Substitutions in a minibinder against a Psittacicella nuclease

The binder covers a surface of the putative pre-16S rRNA nuclease from Psittacicella where strands and a short connecting loop lie beside a group of helices. This surface offers exposed backbone groups along with both polar and hydrophobic side chains. The binder is a helical protein of 69 residues that meets it with its second and third helices. All structures and binding outcomes here come from computation rather than experiment.

Target sequence: MAYYLGVDYGTGATGIAIGQDVTYTAQPLTGIPMSKGKVDHASFDKLVKEWQPAAIVVGLPRNQDNTFTHVSPKVYNFAKWVHKIFSIPVYFMDERNTTTSAKELIFAKYQYKGLQKHKVDAVSAALILQAYFDGEEYQTFDPQVSLEELE

Starting binder sequence: MTEDERKALELVEASGMTADEFREYARRRNREMLRRVRENGLGLARVKAEANHLIQLAQAVEILEERAQ

The predicted pose of the binder on its target:
Amino acid sequence: MAYYLGVDYGTGATGIAIGQDVTYTAQPLTGIPMSKGKVDHASFDKLVKEWQPAAIVVGLPRNQDNTFTHVSPKVYNFAKWVHKIFSIPVYFMDERNTTTSAKELIFAKYQYKGLQKHKVDAVSAALILQAYFDGEEYQTFDPQVSLEELE
Amino acid sequence: MTEDERKALELVEASGMTADEFREYARRRNREMLRRVRENGLGLARVKAEANHLIQLAQAVEILEERAQ
């Protein structure tokens, strides 16, 4: 059984999901605090040591015109850090088709029901990882490919 | 043996399900959980309990596949 971490790299918090390649099911796991637009490295290191994931699957945000958002460079730098420190593959999922509509629906229900934001972020991470398991297209992080070249 | 591994063994012993039946059941439960979260905004505690159960189902598949070797 190989584990996978799903990551929804947020602006205030990062959502984490867990899944595995036996049943190809993805579930919300937790949220991780962020400081100055970066995940808390100690918290993420603890998750990697606990689960020993075979890969990290992270959402790479894009505007409707296919350009990157202000968050996209932070996601790319996160992938670079993960690859350098843990030698784990990182896969980018396009959030526009699978997670954007779901996030909007969850966010509306979050505001209506008073649910905590970190629960929404962990659920969004599960939707990202489930899209990967369902065979949706992804890009592999390559340290020789710049963010501009991914556009 | 973890708690999830113990519960997985209990599922195998009690159910008579095949590995493929456990896979299909796990996928069906996961789709239903994600649908409910999208529609109802379920609490994280219930989602975590379902996540633990889905891990137990995956471990049940591994038990059965190891026995078939």

Each round alters the current lead, meaning the best design so far. Substitutions are always in the binder.

Round 1. N40→G removes the side chain of a loop residue that grazes target K109. The variant is predicted to bind about as strongly as the starting design, which remains the current lead. Glycine brushes target Y110 instead, so the asparagine probably contributes little here.

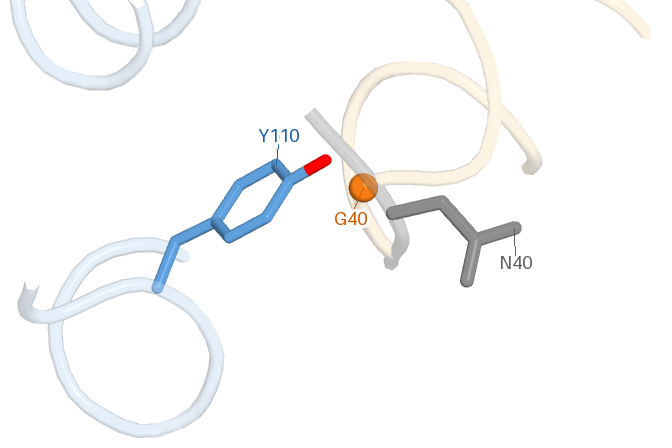
N40→G near target Y110, with the old binder laid onto the new pose, the old side chain in gray, the new in orange and the target in blue. Dashes in these pictures mark polar contacts in a single prediction; some don't hold up in repeat predictions, and the text doesn't count them.

Round 2. A26→L enlarges a helix 2 residue that rests against target T23. Predicted binding worsens, and alanine stays. The variant cannot be placed reliably on the target, which suggests that leucine needs more room than this spot allows.

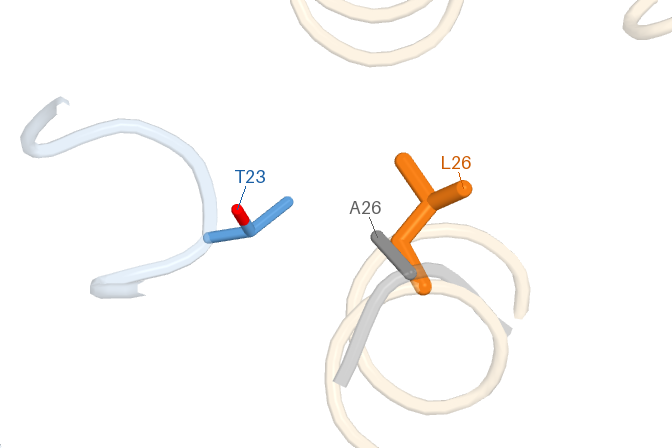
Binder A26→L beside target T23.

Round 3. A51→S adds a hydroxyl to a helix 3 residue lying against target Q27. With this substitution, binding is expected to be better, and the variant becomes the current lead. Serine keeps the Q27 contact, while binder I55 loses its contact with target W51. A small polar group may suit the neighboring glutamine, but the contacts alone do not explain the gain.

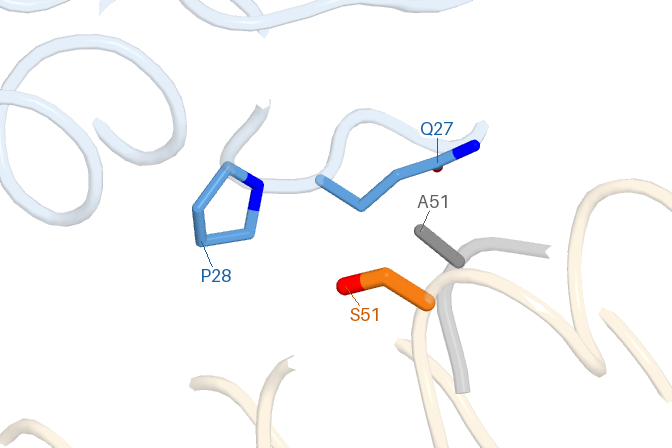
A51→S with target Q27 and P28.

Round 4. A58→N puts an amide on helix 3, where alanine touches target Q20. The variant's predicted binding ranks far below that of the current lead, and it is discarded. No dependable bound arrangement emerges. Asparagine may be too large here, or may bury polar atoms without supplying them with partners.

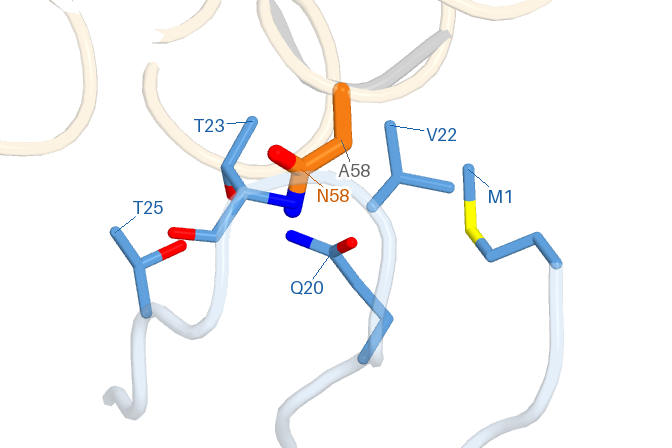
A58→N laid onto the earlier design's pose, among target M1, Q20, V22, T23 and T25.

Round 5. R27→D reverses the charge of a helix 2 residue that hydrogen-bonds to the backbone of target T23. This binder is predicted to bind far more weakly than the current lead, so arginine stays. The variant's position on the target is uncertain. Aspartate is short and cannot donate a hydrogen bond to a backbone carbonyl, so it probably cannot do the arginine's job.

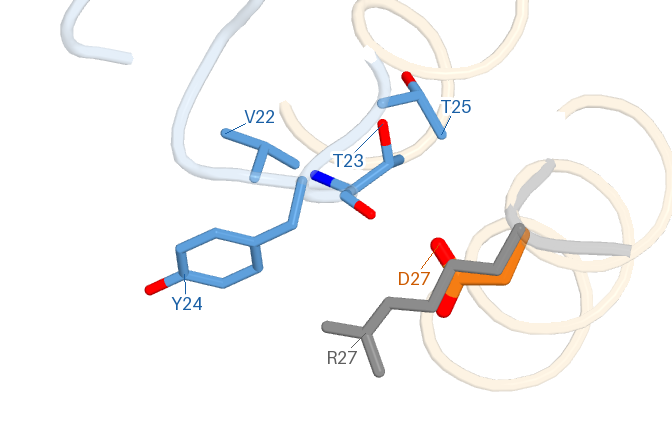
R27→D laid onto the earlier design's pose, near target V22, T23, Y24 and T25.

Round 6. L34→V and E39→A both alter helix 2, where L34 lies against target L127 and Q130 and E39 skims target K109. Predicted binding worsens greatly, and neither is kept. The complex is too uncertain to show new contacts. Valine may fall short of the surface that leucine reaches, and alanine gives up a charge near a lysine, but the two effects cannot be separated.

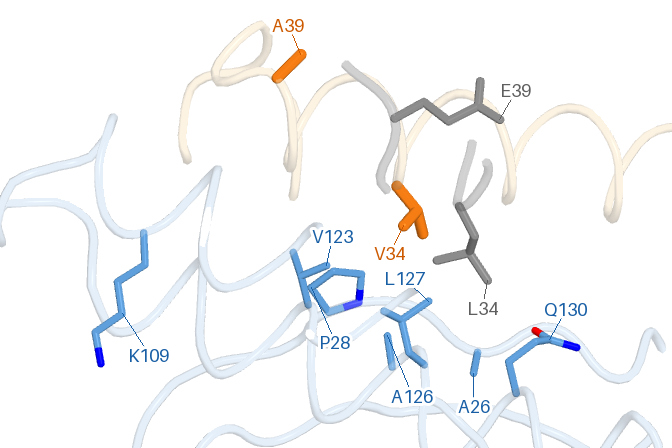
L34→V and E39→A with target residues including K109, V123, L127 and Q130.

Round 7. L34→Q places a polar side chain of similar size where leucine meets target L127 and Q130. If this substitution is made, binding is expected to be poorer, so leucine remains. There is again no reliable placement. Together with round 6, this suggests that the site favors both the reach and the hydrophobicity of leucine.

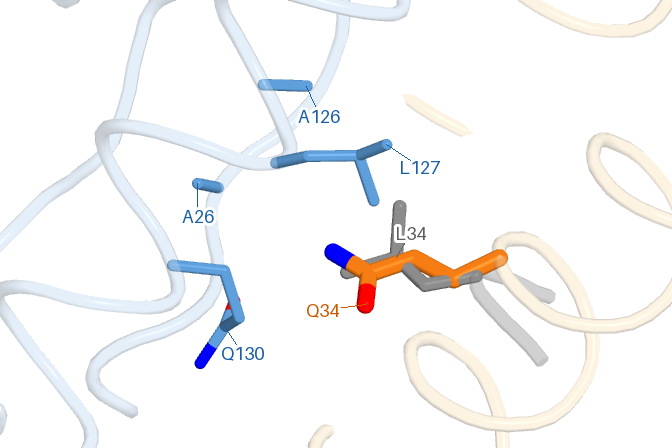
L34→Q with target A26, A126, L127 and Q130.

Round 8. S51→Y introduces an aromatic ring where serine contacts target Q27. The variant ranks below the current lead in predicted binding and is dropped. How it would sit on the target is unresolved. Tyrosine retains a hydroxyl, so bulk is the likely problem at a position that accommodates alanine and serine.

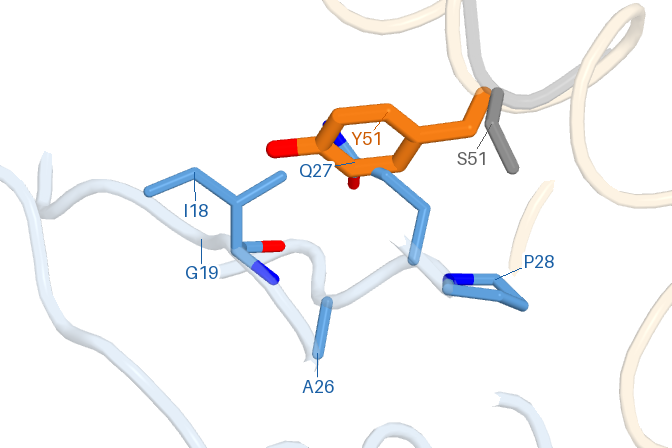
S51→Y laid onto the earlier design's pose, near target I18, G19, A26, Q27 and P28.

Round 9. A26→H replaces the methyl group against target T23 with a ring-bearing side chain. This binder is predicted to bind far more weakly than the current lead and is set aside. As with leucine, no trustworthy complex results, consistent with a gap too narrow for either residue.

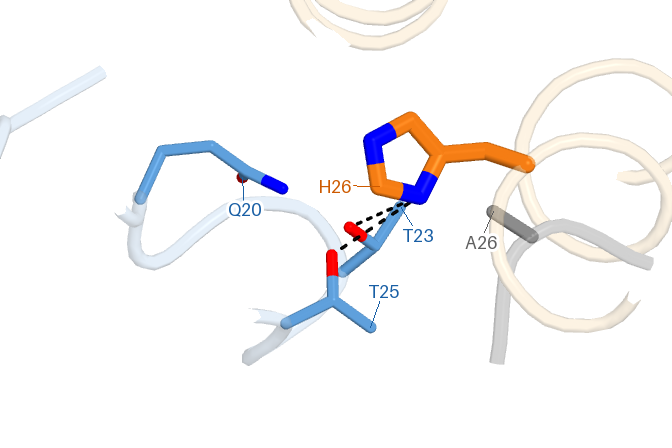
Binder A26→H with target Q20, T23 and T25.

Round 10. N40→Y changes the loop residue that grazes target K109, and V61→I enlarges a helix 3 residue resting on target V22. The computed verdict is worsened binding, and the current lead stands. Y40 forms a backbone hydrogen bond with target K113, I61 still meets V22, and binder N30 gains hydrogen bonds to target Q27 and the backbone of target A26. These added contacts do not explain the decline, and neither substitution can be singled out.

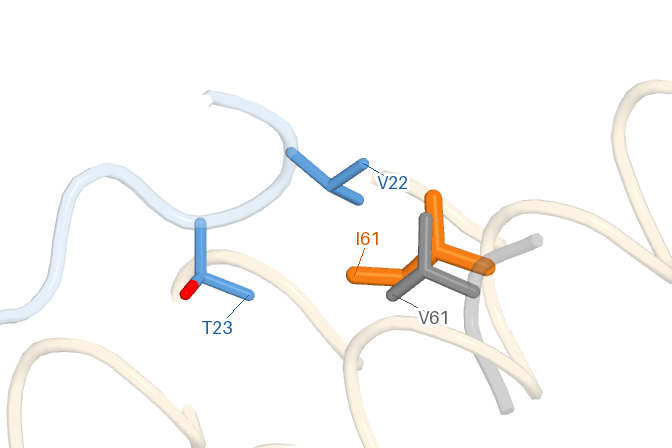
V61→I beside target V22 and T23.

Round 11. L54→A trims a helix 3 residue that, in the current lead, only brushes target T25 and Q27. With this substitution, binding is expected to be far better, and the variant becomes the current lead. Alanine sits against Q27. On helix 2, binder N30 now also lies against Q27 and hydrogen-bonds both to it and to the backbone of target A26. Leucine may have been acting as a spacer, so that removing its bulk lets both helices settle against the target strand.

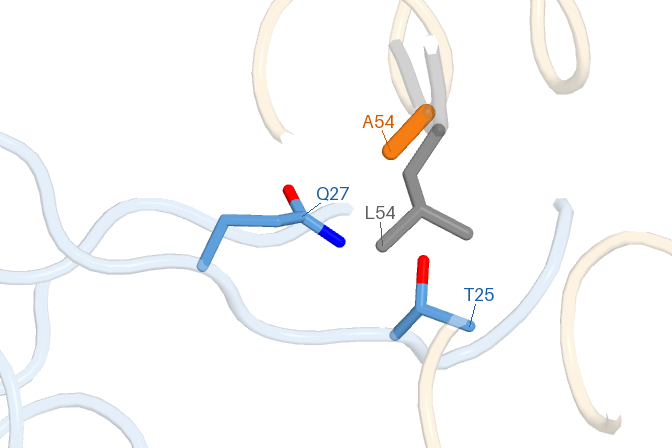
L54→A with target T25 and Q27.

Round 12. A26→V adds a branch to the binder side chain touching target T23. The variant's predicted binding ranks far below that of the current lead, so alanine is retained. Valine still touches T23, and the contacts offer no explanation. Crowding would fit the leucine and histidine results, and valine's weaker preference for helices may add to the cost.

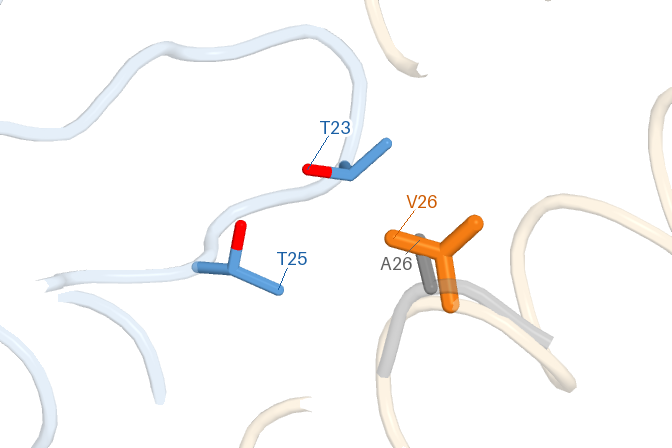
Binder A26→V with target T23 and T25.

Round 13. A54→E puts a longer, charged side chain where alanine meets target Q27. This binder is predicted to bind far more weakly than the current lead and is rejected. Glutamate keeps the Q27 contact and hydrogen-bonds to target T25, but binder R38 loses its contact with target L127. Like leucine, it may be too large for a close fit, and a new hydrogen bond need not repay the cost of stripping water from a charge.

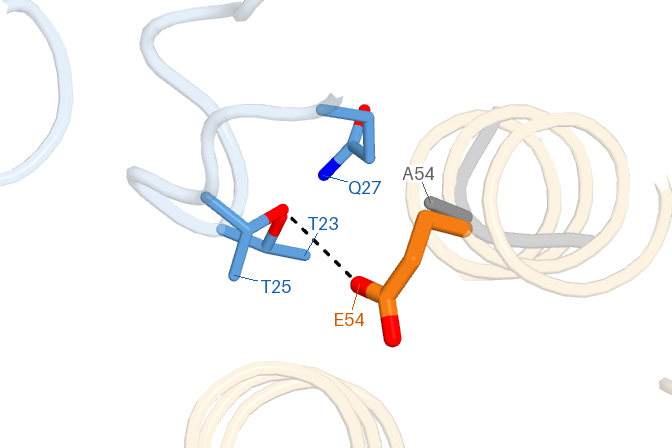
A54→E with target T23, T25 and Q27.

Round 14. N30→W and S51→Y place aromatic rings on helices 2 and 3. Binder N30 lies against target T25 and Q27 and hydrogen-bonds to target Q27, Q130 and the A26 backbone. Binder S51 touches Q27 and, in this model, hydrogen-bonds to the backbone of target P28. Predicted binding worsens sharply, and both substitutions are discarded. No credible bound structure appears. Loss of the polar network is a plausible cause, but S51→Y is already unfavorable alone, so the tryptophan's share is unknown.

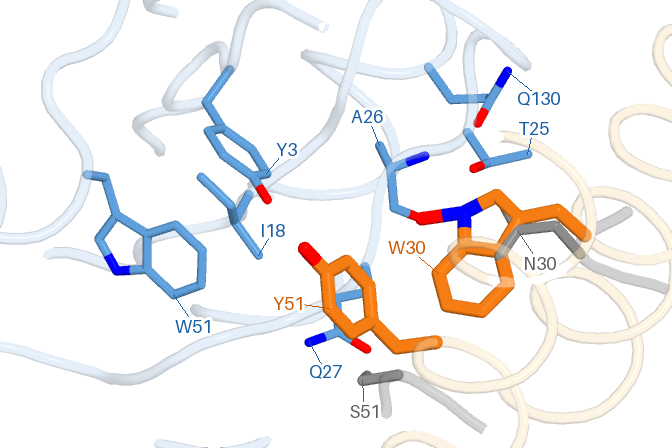
N30→W and S51→Y with target residues including T25, A26, Q27, W51 and Q130.

Round 15. L44→Y alters a helix 3 residue lying along target K119. If this substitution is made, binding is expected to be poorer, and leucine stays. Tyrosine reaches target L115 as well as K119, but binder N30 no longer nestles against target Q27, and binder N40 loses a backbone hydrogen bond with target K113. The ring may gain its local contact by shifting the rest of the binder.

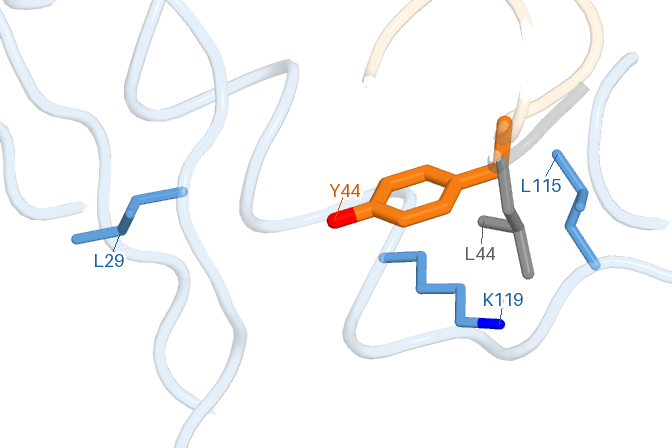
L44→Y with target L29, L115 and K119.

Round 16. A26→Q places a flexible polar side chain where alanine touches target T23. The variant ranks far below the current lead in predicted binding and is not kept. Its placement cannot be established. Since hydrophobic, aromatic and polar replacements all fare worse than alanine, size is the likeliest common cause.

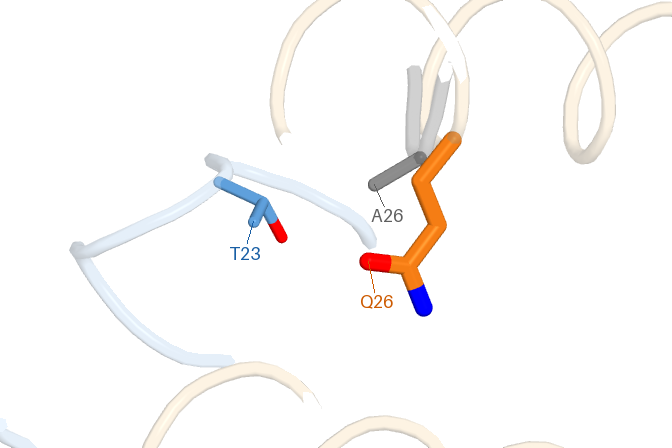
Binder A26→Q laid onto the earlier design's pose, beside target T23.

Round 17. V37→L lengthens a helix 2 residue touching target V123, while N40→G changes the loop residue that now has a backbone hydrogen bond with target K113. This binder is predicted to bind more strongly than the current lead, and both substitutions are carried forward. L37 spans target P28 and V123 and makes a backbone hydrogen bond with target Y110, while G40 only skims target Y110, K113 and L115. The backbone hydrogen bond of binder E39 moves from target K109 to K113, and binder N30 loses its close packing with target Q27. Leucine may fill the hydrophobic patch better. N40→G alone makes little difference in round 1, but that is in a different design, so a contribution from glycine remains possible.

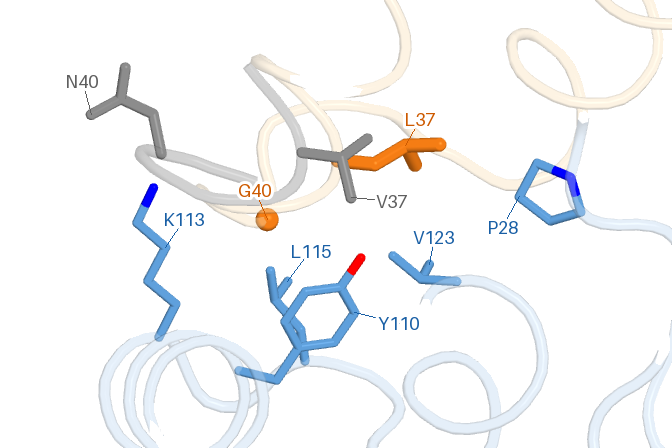
V37→L and N40→G with target P28, Y110, K113, L115 and V123.

Round 18. R38→I removes a charge from helix 2, where arginine lies across target I106 and L127. Predicted binding holds about steady, and the current lead is unchanged. Isoleucine touches the same residues. Backbone hydrogen bonds rearrange, with binder E39 returning from target K113 to K109 and binder G40 engaging K113, while binder S51 bonds to the backbone of target P28. Arginine probably serves here mainly through its hydrocarbon stem, which isoleucine can mimic.

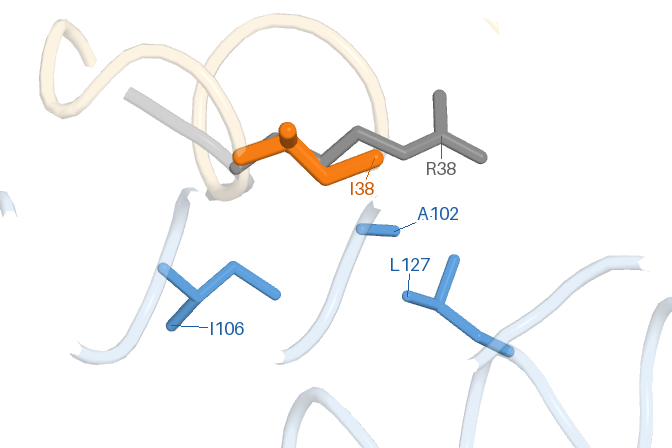
R38→I with target A102, I106 and L127.

Round 19. R23→L replaces a helix 2 residue that hydrogen-bonds to the backbone of target V22, and S51→G removes the side chain against target Q27. With both, predicted binding ranks far below that of the current lead, and neither is adopted. The complex has no well-defined arrangement. Leucine's side chain cannot form a hydrogen bond, and glycine tends to loosen helices, so either or both could be responsible.

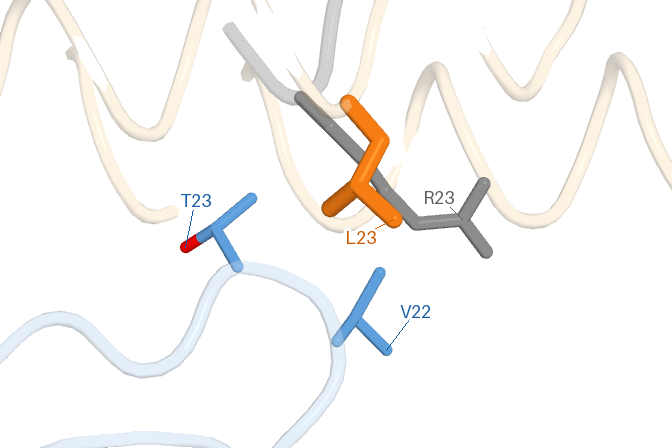
R23→L beside target V22 and T23.

The best design overall is the one from round 17, carrying V37→L, N40→G, A51→S and L54→A. Its predicted binding is far better than that of the starting design, and its interface is modelled with confidence.

Final binder sequence: MTEDERKALELVEASGMTADEFREYARRRNREMLRRLREGGLGLARVKAESNHAIQLAQAVEILEERAQ

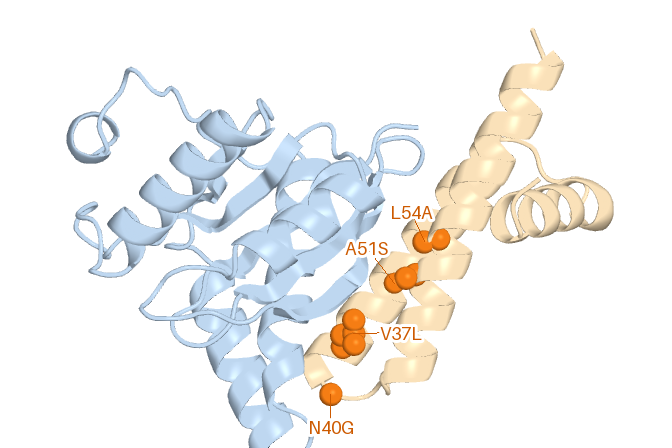
The whole final complex, with the target in pale blue, the binder in pale orange and the side chains that differ from the start as orange spheres.

Against this target, the predictions favor small side chains facing the strands and loop from target Q20 to P28: alanine at binder positions 26, 54 and 58, and serine at 51. Beside them, polar residues on helix 2 engage the exposed backbone. Binder R23 bonds to target V22, and binder R27 bonds to target T23 and Y24 while forming a salt bridge with target D134. Binder N30 links the target's A26 backbone, Q27 and Q130. The case for R23 and N30 is less direct, because each is replaced only alongside another substitution.

Toward the target's helices, the predictions favor aliphatic side chains: leucine at binder positions 34 and 44, and leucine at 37 together with glycine at 40. Position 38 accepts arginine or isoleucine. Binder M33, V47, I55, V61 and E62 add further contacts, and E39 pairs with target K109, although none of these is varied alone. The changes to avoid are added bulk at binder positions 26, 54 and 58, tyrosine at 44 or 51, an acidic residue at 27 and a polar one at 34. A close fit along the target strand appears to matter more than an extra contact from a larger side chain.